# Shaping a minibinder for an arthropod DUF7153 protein

The target is a DUF7153 domain-containing protein from Arthropoda.

Target sequence: MCNGAGYEEVASIIKPSLDDPIPNRTGYIISAFRVFPGEDREKLEKNWLTWTGARQVYASLPRHLGLRRLTFHKKLFPDGGITYVLMCECSALVQHVTEALVFVDHLRARCCGYTALYRPVDVF

Starting minibinder: EIERFEFDKTVKFKDKDGNDRVADVHVTPSLVEYEPDGSFGPRPLRVYSLDVVYEDPDGDEKRARVEKLVTDDVTLLTAVEAAILLVLLNQ

In silico complex, binder last:
């Protein structure tokens, strides 16, 4: 597998098996984080559950959204912008966009990241 | 509804053999408005439609489209990075 976005997966709570195809209505909650100069990146990476909102997603995301991947990524070549990403893959997110947006608002209120909803539409 | 910017980003990644590689990724965002769940709801959903074009390590041109819902102050550049991540992770 190619880590083609310039990010490396550092940790996960949930991952689908390598053979599971991505369902058609899959959507993503992605939180992007900046890290200020001088912060201890090793400590941040070790304690990612405490500051990314991952624990809240795992505990509180409505189950019918179909959480299937919850992974934490580090930018391979940081350039002073976004350094870390939390990715939440949800198999039924597109079917429940309004509820997903309510949950995103809750994440934004509790975490310091830039959080939004994404969906792949076409691959061609 | 349509606001077009073009972004060229040089993205470093590891190929399937573990080698460090560089891809030039071209992203064209546009603003699109949809009704949420069809005709229901007080306001339409707005999205950035992000068309991502790149050449994979085998030399084949790949194209994908990712939509980001416009419900916040997340910058367009952040959305471009997220779209590239999604496209390359899922390919």

All structures and binding effects described here are computed predictions, not laboratory measurements.

## The binder's strands and helix

The binder's E55, on its third strand, has no stable contact with the target. Does E to L at position 55 improve predicted binding, or is it a liability? Neither; it's about neutral, and the starting design remains the current lead. The leucine finds no partner either, which probably explains why the change matters so little.

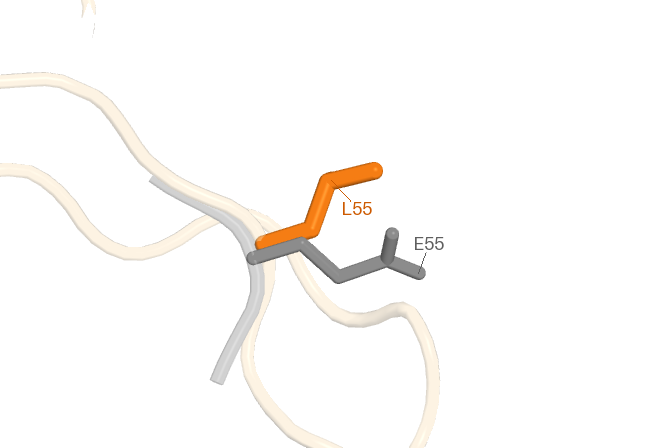
E to L at position 55, with the old side chain gray and the new one orange; target residues, blue in other close-ups, are too distant to appear. Dashes in these pictures mark polar contacts in a single prediction; a bond that most other predictions lack is treated as absent in the text.

The next variant combines F to L at position 13, R to A at 65, V to I at 66 and E to M at 67. On the target, the old residues respectively graze A5, hold V121, rest against Y118 and form a salt bridge with R119. Is modelled binding weaker or stronger? Weaker. The backbone hydrogen bonds survive, but methionine cannot make the salt bridge and alanine gives up the packing against target V121. Either loss could contribute.

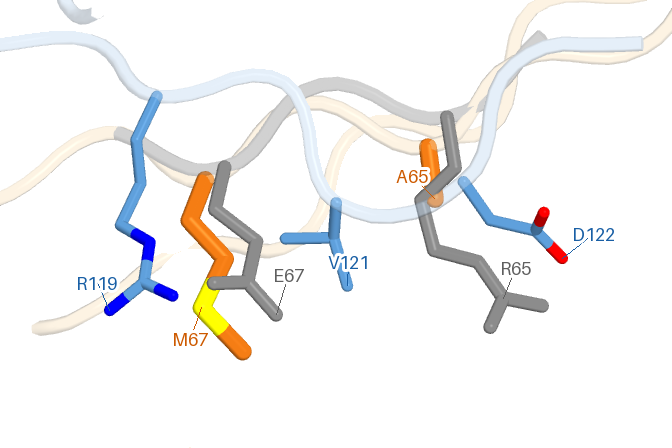
R to A at position 65 and E to M at 67, beside target R119, V121 and D122.

On the binder's helix, L85 nestles against target Y7 and V85. True or false: L to R at position 85 would boost predicted affinity? False; it falls sharply. The binder can no longer be placed reliably on the target, plausibly because a charged side chain is costly to bury in this hydrophobic patch.

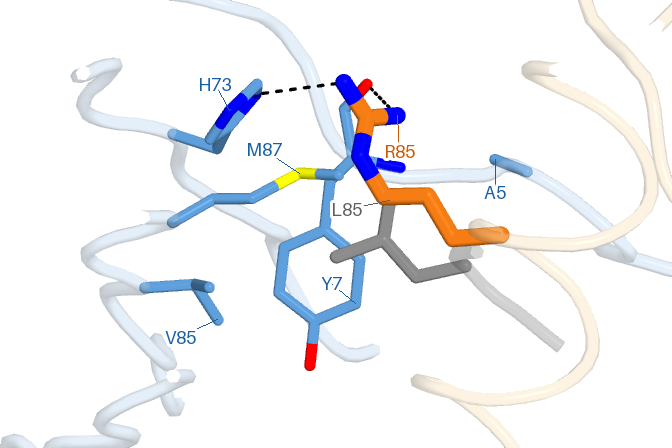
L to R at position 85, with target Y7, H73, V85 and M87.

Now take F to Q at position 13, D to E at 15, R to Q at 65 and Q to K at 91. Binder F13 brushes target A5, binder R65 holds target V121, and the other two lack steady partners. Does this set help computed binding or hurt it? It hurts. The light touch on target A5 disappears, while binder Q65 still holds V121. Such small differences don't clearly explain the drop.

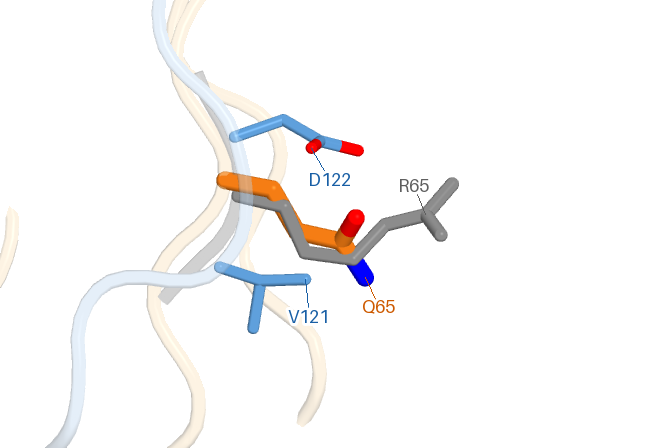
R to Q at position 65, next to target V121 and D122.

Binder L88 leans on target A5. Weaker or stronger in the prediction: the binder with L to V at position 88? Neither, so the lead is unchanged. The shorter valine lets go of A5, the binder shifts, and its L85 slips off target Y7 and V85. A new contact between binder T78 and target A32 may partly compensate.

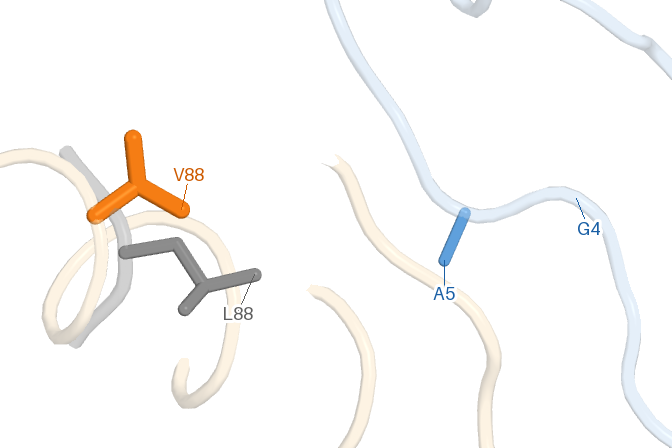
L to V at position 88, near target G4 and A5.

Back to binder L85, which in the current lead touches target Y7 and V85. True or false: L to F at position 85 would raise modelled affinity? True, by a large margin, and this variant becomes the current lead. Phenylalanine keeps both partners and adds target H73 and M87. Its broad, uncharged ring probably fills the patch better than leucine, without arginine's burial cost. Elsewhere, binder E35 gains a salt bridge to target R25, while binder D72 loses one to target R108.

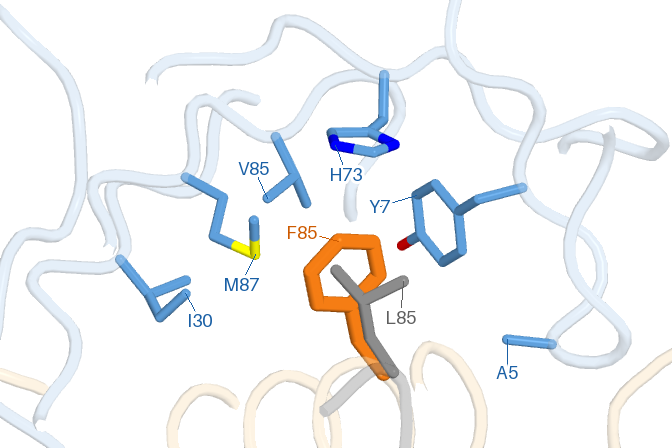
L to F at position 85, among target Y7, H73, V85 and M87.

Binder K9 sits on the first strand with no lasting target contact. Is K to E at position 9 expected to improve binding, or is it a liability? It's a liability. The glutamate has no partner either, so local contacts offer no explanation. The charge reversal may act indirectly, since salt bridges rearrange around target R108.

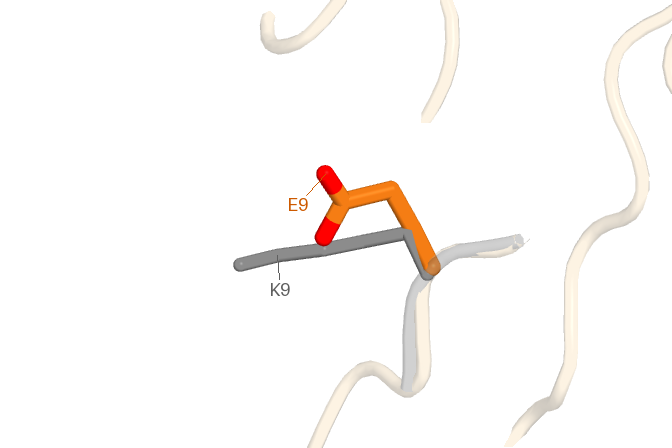
K to E at position 9, with no target residue near enough to draw.

Binder F85 touches target Y7, H73, V85 and M87. Is predicted binding weaker or stronger with F to M at position 85? Weaker, so phenylalanine stays. Methionine keeps the other partners but misses target M87. Being hydrophobic seems to be only part of the job, with a rigid ring fitting better than a flexible chain.

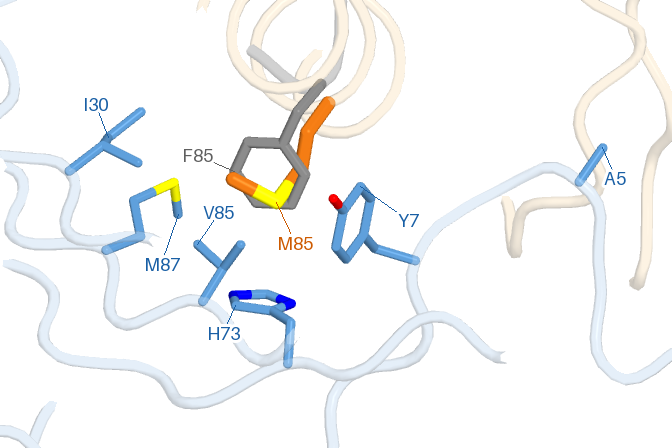
F to M at position 85, with target Y7, H73, V85 and M87.

## Along the helix face

Near the helix's end, binder N90 only skims target I22 and Y28. True or false: N to L at position 90 would increase computed affinity? True, and the mutation joins F85 in the current lead. Leucine settles against target Y28, P120 and V123, a largely nonpolar surface that likely suits it better than a polar amide.

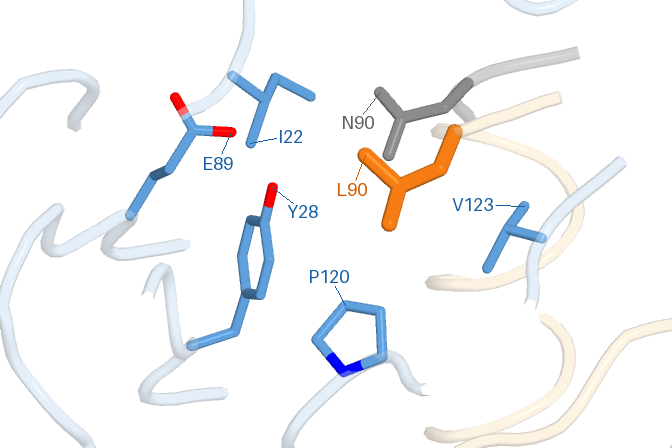
N to L at position 90, near target I22, Y28, P120 and V123.

Binder A82 rests on target Y118. Does A to L at position 82 help or harm modelled binding? Neither, and the lead keeps its alanine. Leucine also reaches target I30 and A32, but binder A83 loses target Y118 and binder K68 loses target Y114. The gains and losses may cancel.

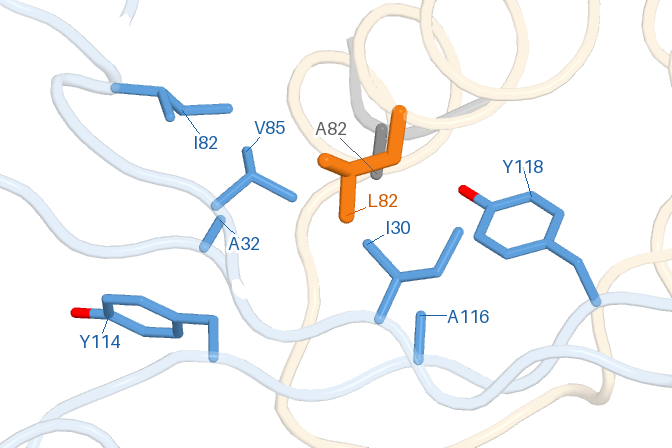
A to L at position 82, with target I30, A32 and Y118.

Binder L89 lies against target M87. Weaker or stronger, as predicted: the binder with L to F at position 89? Neither, so the lead stands. The ring keeps M87 and adds target R69, a reminder that an extra contact need not bring a benefit.

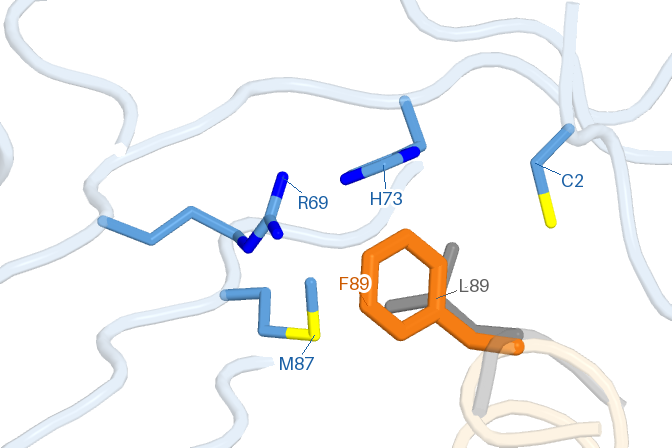
L to F at position 89, beside target R69 and M87.

Binder L88 still touches target A5. True or false: L to F at position 88 would boost expected affinity? False; it stays about level, and leucine is retained. The ring covers target G4 as well as A5. With both valine and phenylalanine tolerated, this contact with a target loop appears to matter little.

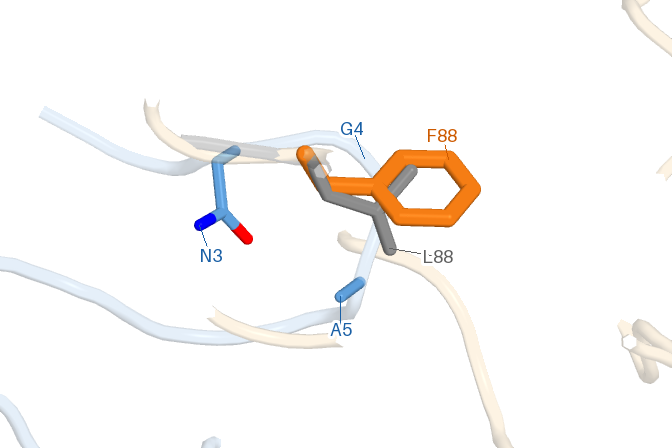
L to F at position 88, alongside target N3, G4 and A5.

## The paired strand and its neighbours

Consider K to R at position 12, A to I at 64, A to V at 83 and L to V at 88. On the target, the old residues respectively graze D79 and sit against V123, Y118 and A5. Does the combination improve predicted binding, or is it a liability? It's a liability. Binder I64 meets target V123 only lightly, V88 loses its partner, and binder T71 and D73 lose polar links to target R108. The mutation at 88 is neutral alone in the starting design, so suspicion leans toward the others.

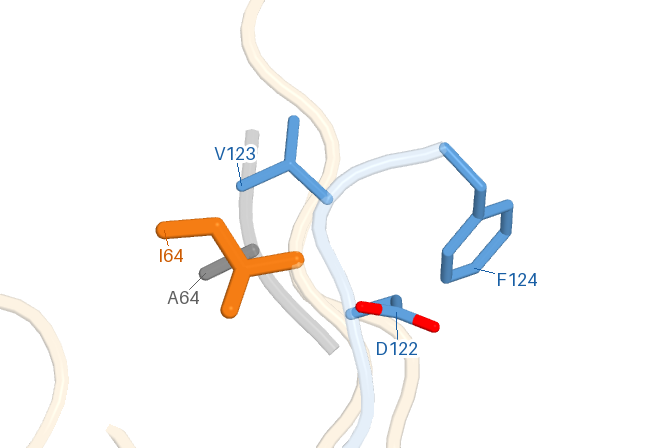
A to I at position 64, by target D122, V123 and F124.

Another variant has L to Y at position 69, F to N at 85, L to D at 86 and L to I at 89. Binder L69 touches target L101 and L117, while the three helix residues cover a surface including target Y7, Y28, M87 and Y118. Is computed binding weaker or stronger? Far weaker. Binder N85 hydrogen-bonds to target Y7 but loses H73, V85 and M87, and binder D86 hardly reaches target I30 and Y118. Putting polar and charged groups on this hydrophobic face is the likeliest cause, though no mutation is isolated.

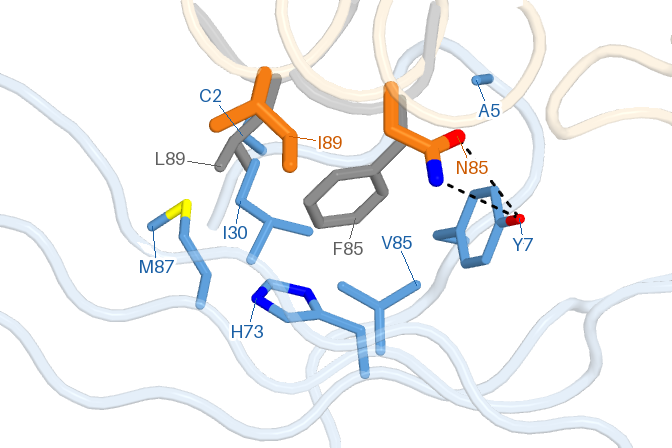
F to N at position 85 and L to I at 89, with target Y7, H73, V85 and M87.

Next come L to Q at position 69, V to M at 74, A to L at 82 and L to F at 89. Binder V74 has no steady partner; the others touch target L101 and L117 (from 69), Y118 (from 82) and M87 (from 89). True or false: together they would raise predicted affinity? True, and all four pass into the current lead.

Binder Q69 adds a side-chain hydrogen bond to the backbone of target L117, and binder M74 reaches target Y114 and T115. Binder L82 spreads onto target I30, A32, I82 and V85, while binder F89 adds target R69. Because the mutations at 82 and 89 are each neutral alone, the gain may come from 69, 74 or the combination.

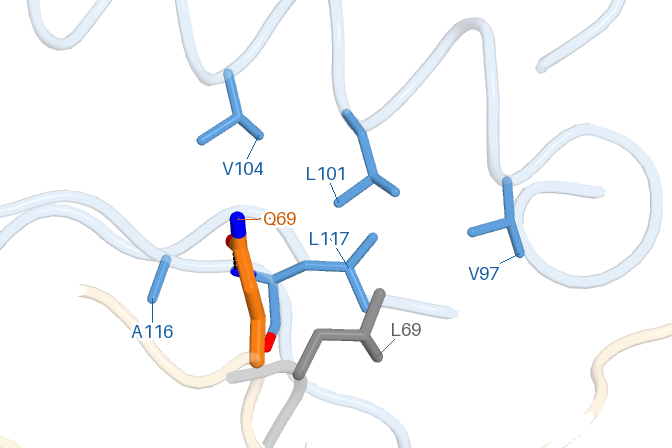
L to Q at position 69, near target V97, L101 and L117.

Binder E67 holds target R119 through both a backbone hydrogen bond and a salt bridge. Does E to Q at position 67 help modelled binding or hurt it? It hurts, so glutamate stays. Glutamine is similar in size and keeps the backbone bond, but loses the salt bridge. That suggests the charge matters, in line with the earlier variant carrying methionine here.

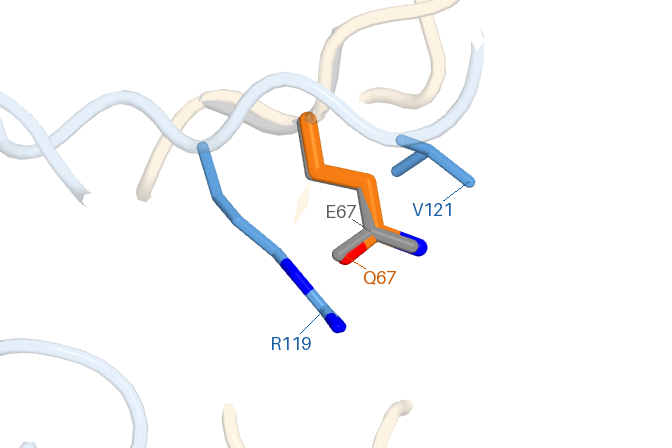
E to Q at position 67, beside target R119 and V121.

Binder K68 stretches across target A116 and Y118. Weaker or stronger in the prediction: the binder with K to A at position 68? Weaker, and the lead is unchanged. Alanine keeps Y118 but loses A116. Lysine's long hydrocarbon stem probably provides useful packing, although contacts also change elsewhere.

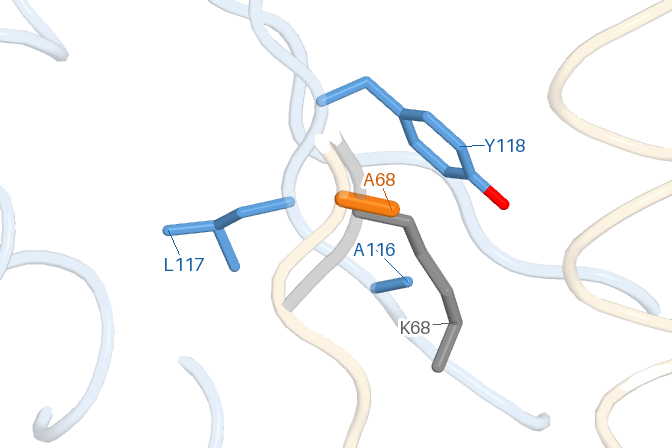
K to A at position 68, with target A116, L117 and Y118.

## The whole interface

The best design carries L to Q at position 69, V to M at 74, A to L at 82, L to F at both 85 and 89, and N to L at 90. It is predicted to bind far better than the starting design, and its interface is modelled with confidence.

Final sequence: EIERFEFDKTVKFKDKDGNDRVADVHVTPSLVEYEPDGSFGPRPLRVYSLDVVYEDPDGDEKRARVEKQVTDDMTLLTAVELAIFLVLFLQ

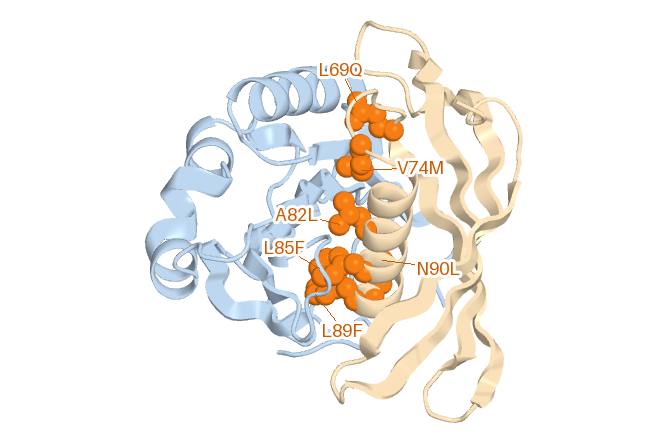
The final complex, with the target pale blue, the binder pale orange and side chains that differ from the start as orange spheres.

The predictions favor a hydrophobic helix face laid across the target's strands. The clearest preferences are phenylalanine at binder position 85, against target Y7, H73, V85 and M87, and leucine at 90, against target P120 and V123. Position 86 probably needs to stay nonpolar. Positions 82, 88 and 89 accept larger hydrophobic residues, with no clear gain from any one alone.

They also favor keeping binder residues 65 to 69 paired, backbone to backbone, with target V121, R119 and L117, with a negative charge at 67 and a long side chain such as lysine at 68. Glutamine at 69 and methionine at 74 are supported only as part of a group. Acidic binder residues at 35, 72 and 73 complement target R25 and R108, though they are not tested directly.

The predictions argue against charged or polar residues on the helix's hydrophobic face, especially at 85, and against neutralizing binder E67, trimming K68 or reversing the charge of K9.